User: The target is a phage protein from Leptospira.

Target sequence: MIIKVIKPVYDRYNEIIPNQTTTIEVDAIRVTSSTQIKKSPEGEPQYTSVKIIFPAGSNVQSRDKIKWEGRDLSIIDFYSAKDALENEEYIRVFA

Starting nanobody, numbered sequentially: QVQLQESGGGLVQPGGSLRLSCAASGTDISDDDVGWYRQAPGKERELVASINFYGSIKYAESVEGRFTISRDNVKNTLYLQMNSLKPEDTAMYYCRDIDYDSWGQGTQVTVSS

In silico complex, binder last:
């Protein structure tokens, strides 16, 4: 399933340019629509609308947003799962 | 909400076997990382066994070769088969859905010496 991922745009000083983004398409292994409460990176509890499993090495990062059902959702929880050999096995996102 | 209910604990002699069950609702556990944890008196809760989204399994070194984790996706149930039980396996055993950080109430396993 193709997911639109909204990435920030950076200036030459590696600073985010306000109100500028690019959108990429990333193929997801699994998409689950589910309402859950997760803590943000700042520690605040927030509702999530979707769990997405991406393949290892997908171009998705914790600062990105997910386009979901006509909305741009912030990634609330980002997890890079590792196998027994410490290789990335998949990426799990809650947004 | 994810809900987990363990069963199958009890009193058993050393060398005996038990099978723990964890019935899940509010999620399809075939989509989640799930596992069994245990807490002995005076000790921290520790991972016993886990099975991830792909079906990759991890065991604590102390139980490898004796315990087997499995899941039944039709029944939405996680299992722990415990063979060759030892007194040091005595603990409260907990089922966890790792994706949602949800815990069951625990089931006591006691291995009499």
């Amino acid at each position: 399933m193709i997911i639109k991922v909204i990435k920030p745009v950076y200036d030459r000083y590696n600073e985010i340019i306000p109100n500028q983004t690019t959108t990429i398409e990333v193929d997801a292994i699994r998409v689950t629509s589910s309402t859950q409460i997760k803590k943000s990176p700042e520690g605040e509890p927030q509702y999530t609308s979707v769990k997405i499993i991406f393949p290892a090495g997908s171009n998705v990062q914790s600062r990105d947003k997910i386009k979901w059902e006509g909305r741009d959702l912030s990634i609330i929880d980002f997890y890079s799962a590792k196998d027994a050999l410490e290789n990335e096995e998949y990426i799990r996102v809650f947004a | 909400q994810v809900q987990l209910q363990e069963s199958g604990g009890g009193l058993v002699q050393p060398g005996g076997s038990l099978r723990l069950s964890c019935a899940a609702s509010g999620t399809d556990i075939s989509d989640d990382d799930v596992g069994w944890y245990r807490q002995a008196p005076g000790k921290e809760r520790e991972l016993v066994a886990s099975i991830n989204f792909y079906g990759s399994i991890k065991y604590a070194e102390s139980v490898e070769g004796r315990f087997t984790i499995s899941r039944d996706n039709v029944k939405n149930t996680l299992y722990l088969q415990m063979n060759s039980l030892k007194p040091e396996d005595t603990a409260m055993y907990y089922c966890r859905d790792i994706d949602y950080d949800s815990w069951g109430q625990g089931t006591q396993v006691t291995v009499s010496s």

Advisor: All structures and binding outcomes here are predictions from modelled complexes, not measurements.

User: The first step pairs D33E with F53L. Binder Asp33 bonds to target Tyr90 and Arg92, while binder Phe53 rests against target Ile29, Arg30, Ile53 and Tyr90. In which direction does this push binding?

Advisor: Upward, by prediction, so both replacements carry forward. Glu33 only grazes target Tyr79 and Tyr90, and Leu53 keeps target Ile53 and Tyr90. Binder Asn52 now meets Tyr90, and binder Lys58 hydrogen-bonds to the target's Lys82 backbone. The loops may settle better, but neither replacement can be credited alone.

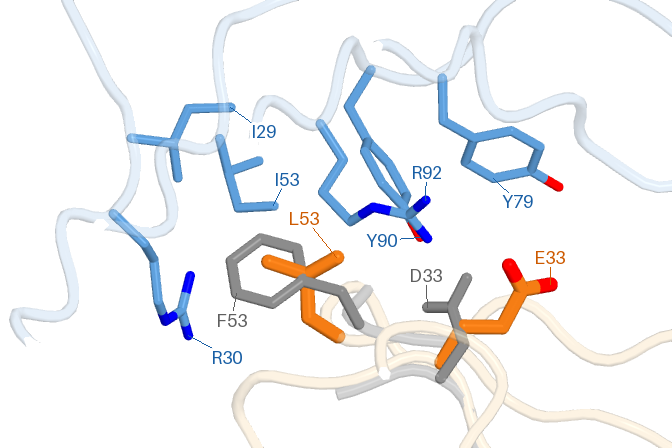
D33E and F53L near target Ile53, Tyr90 and Arg92, with old side chains gray, new ones orange and target residues blue. Each close-up shows one of several predicted models, with close polar atoms joined by dashes; a bond that most other predictions lack is treated as absent in the text.

User: Binder Gly26 has no steady contact, and Tyr100 lies against target Gln36 and Phe94. Would a G26E, Y100G variant be preferred over the best design so far?

Advisor: No, it is predicted to bind far worse. Glu26 finds no lasting partner, Gly100 hardly reaches the target, and Lys58's hydrogen bond disappears. Losing the ring against Phe94 is the likelier cause.

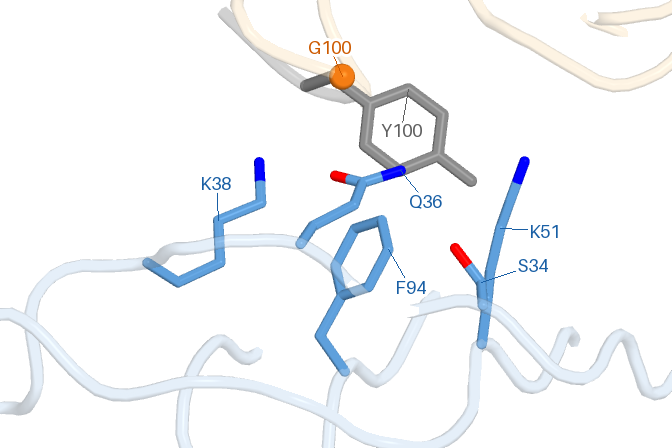
Y100G beside target Gln36, Lys38 and Phe94.

User: Say we engineer in L53F and K58N, where binder Leu53 touches target Ile53 and Tyr90, and Lys58 bonds to target Lys82. Gain, loss or no real change?

Advisor: No real change is predicted, and neither is kept. Phe53 regains target Ile29 and Arg30 and adds a backbone hydrogen bond to Tyr90, while Asn58 lets go. The effects may cancel, or both be small.

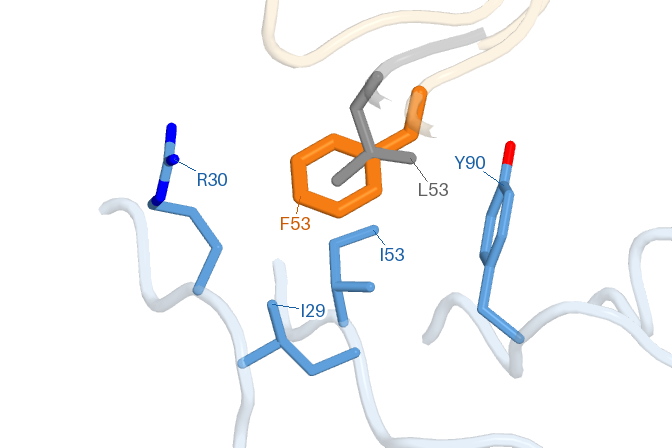
L53F among target Ile29, Arg30, Ile53 and Tyr90.

User: Binder Ser30 brushes target Arg30. Binder Asp99 forms salt bridges with target Lys51 and Arg92, a backbone hydrogen bond to Lys38 and a contact with Phe94. Is S30T with D99T an improvement?

Advisor: No, predicted binding falls sharply, and the model cannot place the binder reliably. Threonine probably cannot stand in for a negative charge between two basic residues, though Thr30 may contribute.

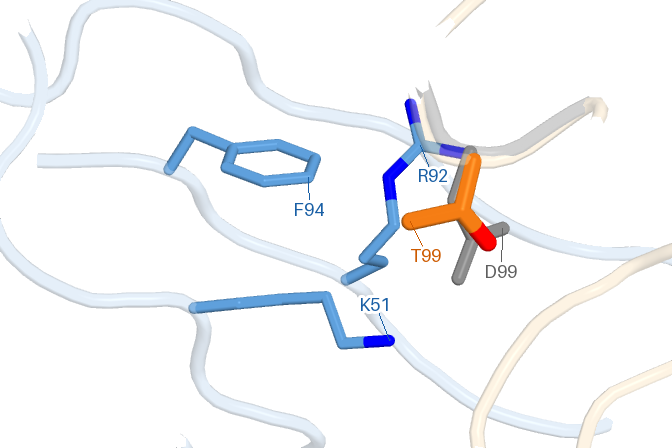
D99T, overlaid on the earlier design's pose, near target Lys51, Arg92 and Phe94.

User: Which way does Y100H alone push binding, given the tyrosine's contacts with target Gln36 and Phe94?

Advisor: Downward, in the prediction. Histidine touches the same two residues, but its smaller, more polar ring probably covers them less well.

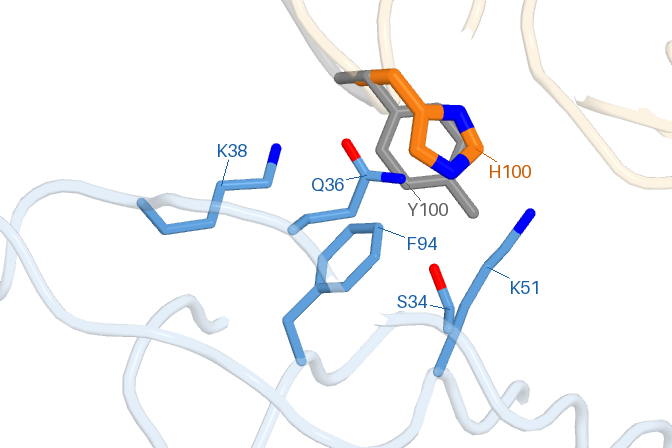
Y100H beside target Gln36 and Phe94.

User: Binder Tyr54 sits against target Ile29, Glu89 and Tyr90, and Ser56 hydrogen-bonds to Glu89. Would Y54K with S56Y be preferred?

Advisor: No, the best design so far is expected to bind better. Lys54 only skims those three residues. Tyr56 meets target Asp83, Ala84 and Glu89 and bonds to Ala84's backbone, but Ser56's and Lys58's hydrogen bonds are gone. Those losses and the thinner packing at 54 may outweigh the additions.

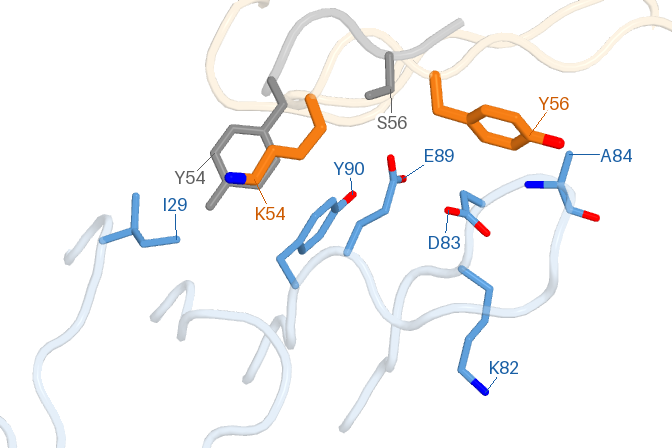
Y54K and S56Y near target Asp83, Ala84, Glu89 and Tyr90.

User: Say that same Tyr54 takes Y54L alone. Gain, loss or no real change?

Advisor: A predicted gain, and it joins the best design so far. Leu54 gives up target Ile29 but holds Glu89 and Tyr90, and binder Ser30 gains a backbone hydrogen bond to target Arg30. A compact nonpolar side chain seems to suffice, and may let the binder seat better.

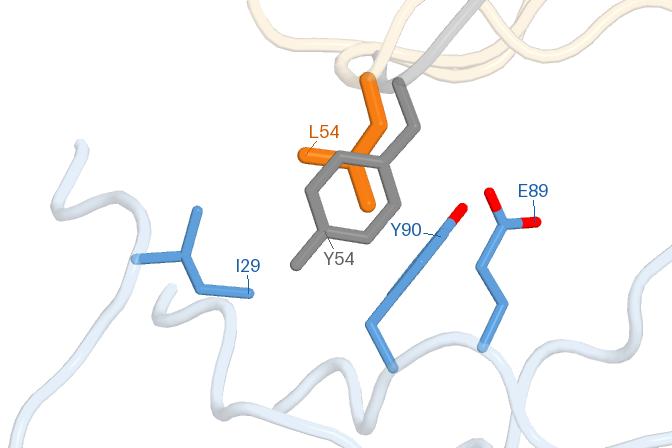
Y54L near target Ile29, Glu89 and Tyr90.

User: Binder Glu33 just reaches target Tyr90, and Lys58 now touches target Asp83 as well as Lys82. Is E33N with K58N an improvement?

Advisor: No, it is a large predicted setback. Asn33 still grazes Tyr90, and Asn58 detaches. K58N was tolerated alongside L53F, so Glu33's charge may matter near this basic surface, but the contacts leave the size of the drop unexplained.

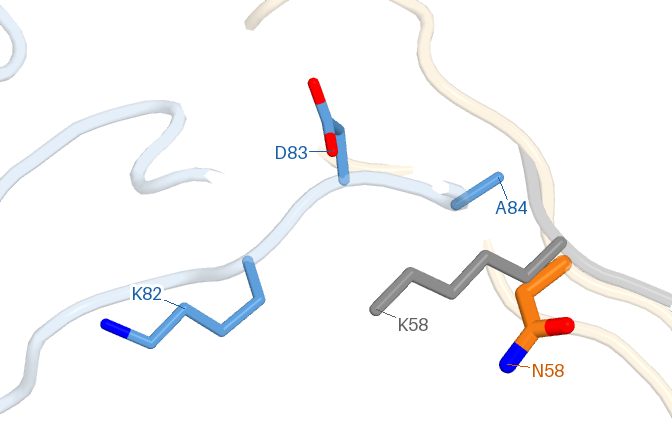
K58N beside target Lys82, Asp83 and Ala84.

User: In which direction does D99S push binding, with the aspartate engaging target Lys38, Lys51 and Arg92?

Advisor: Steeply downward, by prediction. The binder shifts and Ser99 lands against target Tyr79. Binder Asp31 trades its salt bridge with target Arg30 for one with Lys51. This lone replacement suggests that Asp99 anchors the pose.

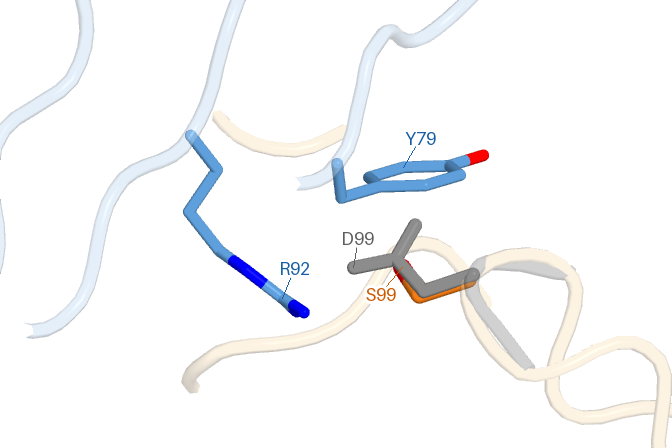
D99S near target Tyr79 and Arg92, with the old binder overlaid on the new pose.

User: Would S56W with D99E be preferred, replacing the serine bonded to target Glu89 and the aspartate bridging Lys51 and Arg92?

Advisor: No, predicted binding is much weaker, with no dependable pose. Tryptophan may crowd the site, or glutamate may be too long despite its charge; this step cannot separate them.

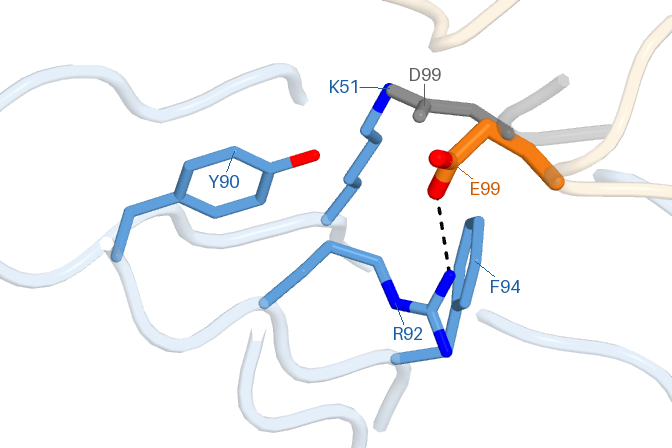
D99E near target Lys51, Arg92 and Phe94.

User: Say we introduce S30I and Y100Q, where binder Ser30 bonds to target Arg30 and Tyr100 covers Gln36 and Phe94. Gain, loss or neither?

Advisor: A predicted loss. Ile30 drops the backbone bond, and Gln100 hydrogen-bonds to Gln36 but leaves Phe94. A polar bond seems a poor trade for aromatic packing, though Ile30 may share the cost.

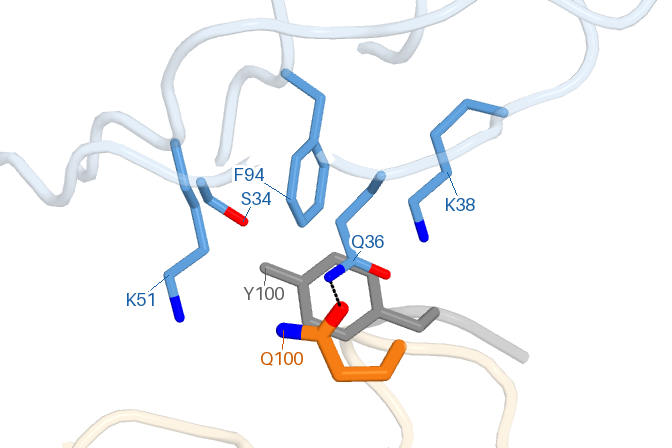
Y100Q beside target Gln36 and Phe94.

User: Binder Gly26 now makes a backbone hydrogen bond to target Gln36, and Asn52 bonds to Glu89 and touches Tyr90. Is G26Y with N52K an improvement?

Advisor: No, it is predicted to be far worse. Tyr26 keeps its bond, but Lys52 turns to target Glu88 and a salt bridge with Glu86. Binder Ser30 and Leu53 lose target Arg30, and Lys58 loses its hydrogen bond. The long lysine may unsettle the surrounding fit.

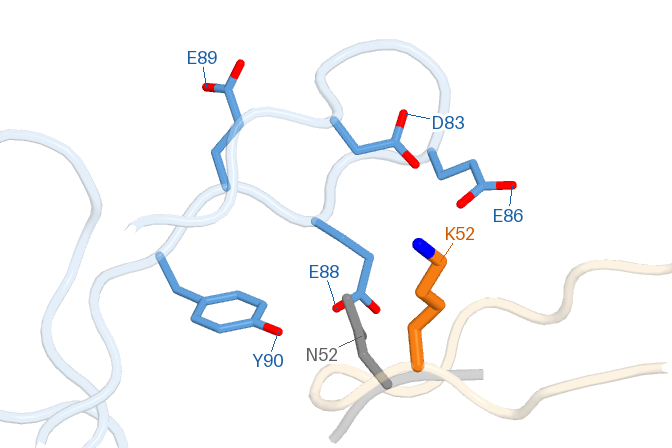
N52K among target Glu86, Glu88, Glu89 and Tyr90.

User: Which way do N52F and D99E push binding, with Asn52 on target Glu89 and Tyr90, and Asp99 on Lys38, Lys51 and Arg92?

Advisor: Far downward, the model predicts. Glu99 retains the salt bridges and backbone bond, but the pose shifts. Phe52 lies along target Glu86, Asn87 and Glu88, and binder Leu53 leaves target Ile53. Extra bulk at either position could be responsible.

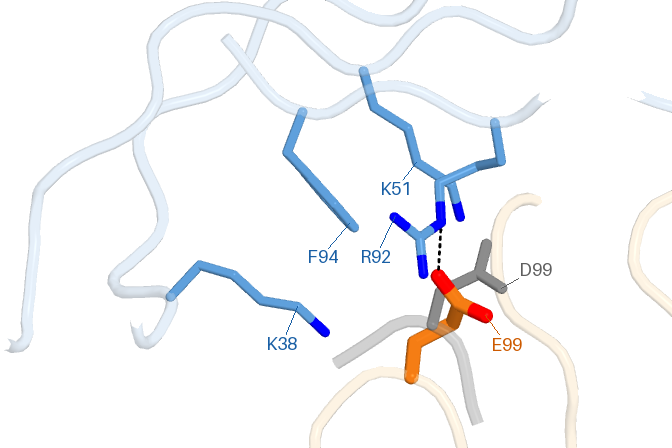
D99E near target Lys38, Lys51 and Arg92.

User: Binder Leu54 rests on target Glu89 and Tyr90. Would L54D be preferred?

Advisor: No, the best design so far is predicted to bind much better, and the variant has no convincing placement. Aspartate likely repels Glu89 while removing nonpolar contact with Tyr90.

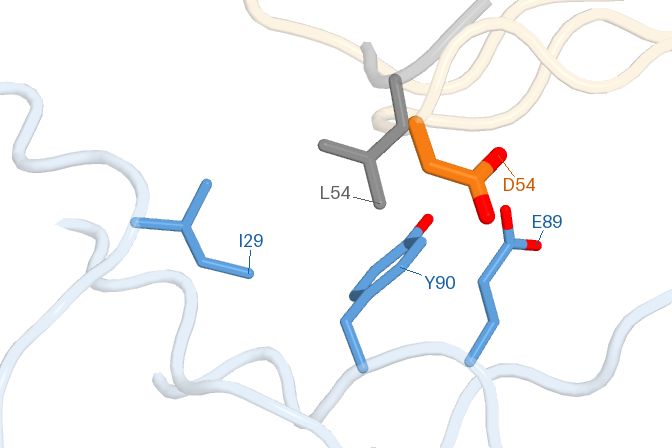
L54D, overlaid on the earlier design's pose, near target Glu89 and Tyr90.

User: Say we combine D99Y and Y100K, at the residues holding target Lys51 and Arg92, and Gln36 and Phe94, respectively. Gain, loss or neither?

Advisor: A heavy predicted loss, with the binder's position uncertain. The pair removes an acid and adds a positive charge near basic target residues, probably disrupting both footholds.

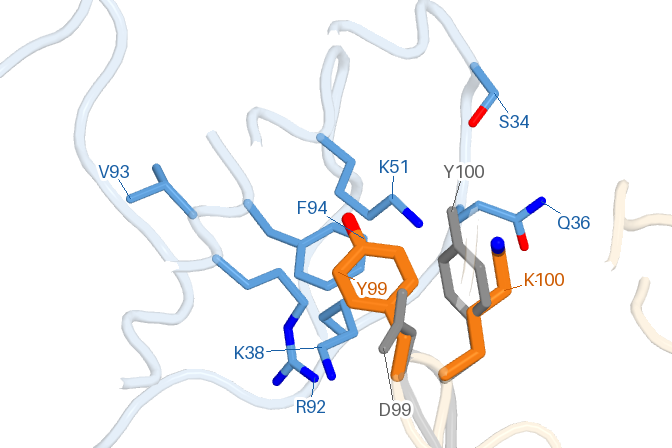
D99Y and Y100K, overlaid on the earlier design's pose, near target Gln36, Lys51, Arg92 and Phe94.

User: Binder Leu53 now touches target Arg30, Ile53 and Tyr90, and Ser56 bonds to Glu89. Is L53F with S56Y an improvement?

Advisor: No, predicted binding drops a long way. Phe53 swaps target Arg30 for Ile29, and Tyr56 leans on Asp83 and Glu89 without the hydrogen bond. Binder Ser30 loses target Arg30, and Lys58 loses Asp83. Phe53 was tolerated earlier, which makes Tyr56 the stronger suspect.

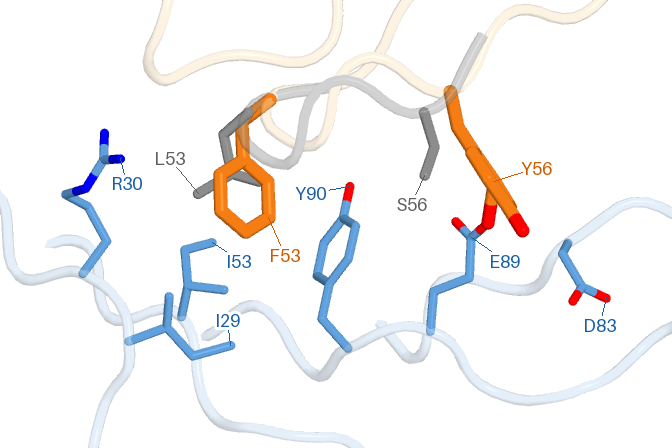
L53F and S56Y near target Ile53, Asp83, Glu89 and Tyr90.

User: Which design is best overall, and what does this target want?

Advisor: The design with D33E, F53L and Y54L is predicted to bind far better than the start, with moderate confidence in its interface.

Final sequence: QVQLQESGGGLVQPGGSLRLSCAASGTDISDDEVGWYRQAPGKERELVASINLLGSIKYAESVEGRFTISRDNVKNTLYLQMNSLKPEDTAMYYCRDIDYDSWGQGTQVTVSS

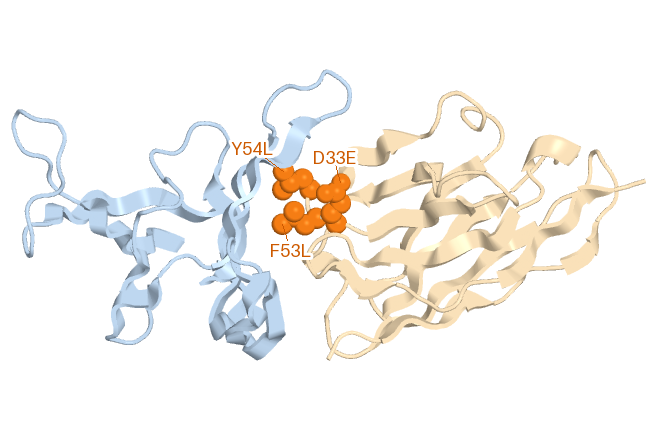
The final complex, with the target pale blue, the binder pale orange and changed side chains as orange spheres.

The predictions favor acids facing the target's basic strands: binder Asp99 at Lys51 and Arg92, Asp31 at Arg30 and Asp32 at Lys51, though the last two were never varied. They favor binder Tyr100 over target Gln36 and Phe94, and nonpolar side chains at binder 53 and 54 around target Tyr90, with leucine beating tyrosine at 54. Small polar residues at binder 52 and 56 suit target Glu89, and Glu33 appears worth keeping. They disfavor removing Asp99's charge, shrinking Tyr100 or placing an acid at 54. Bulk at 52 or 56 and glutamate at 99 also look unfavorable, although these appeared only in paired replacements.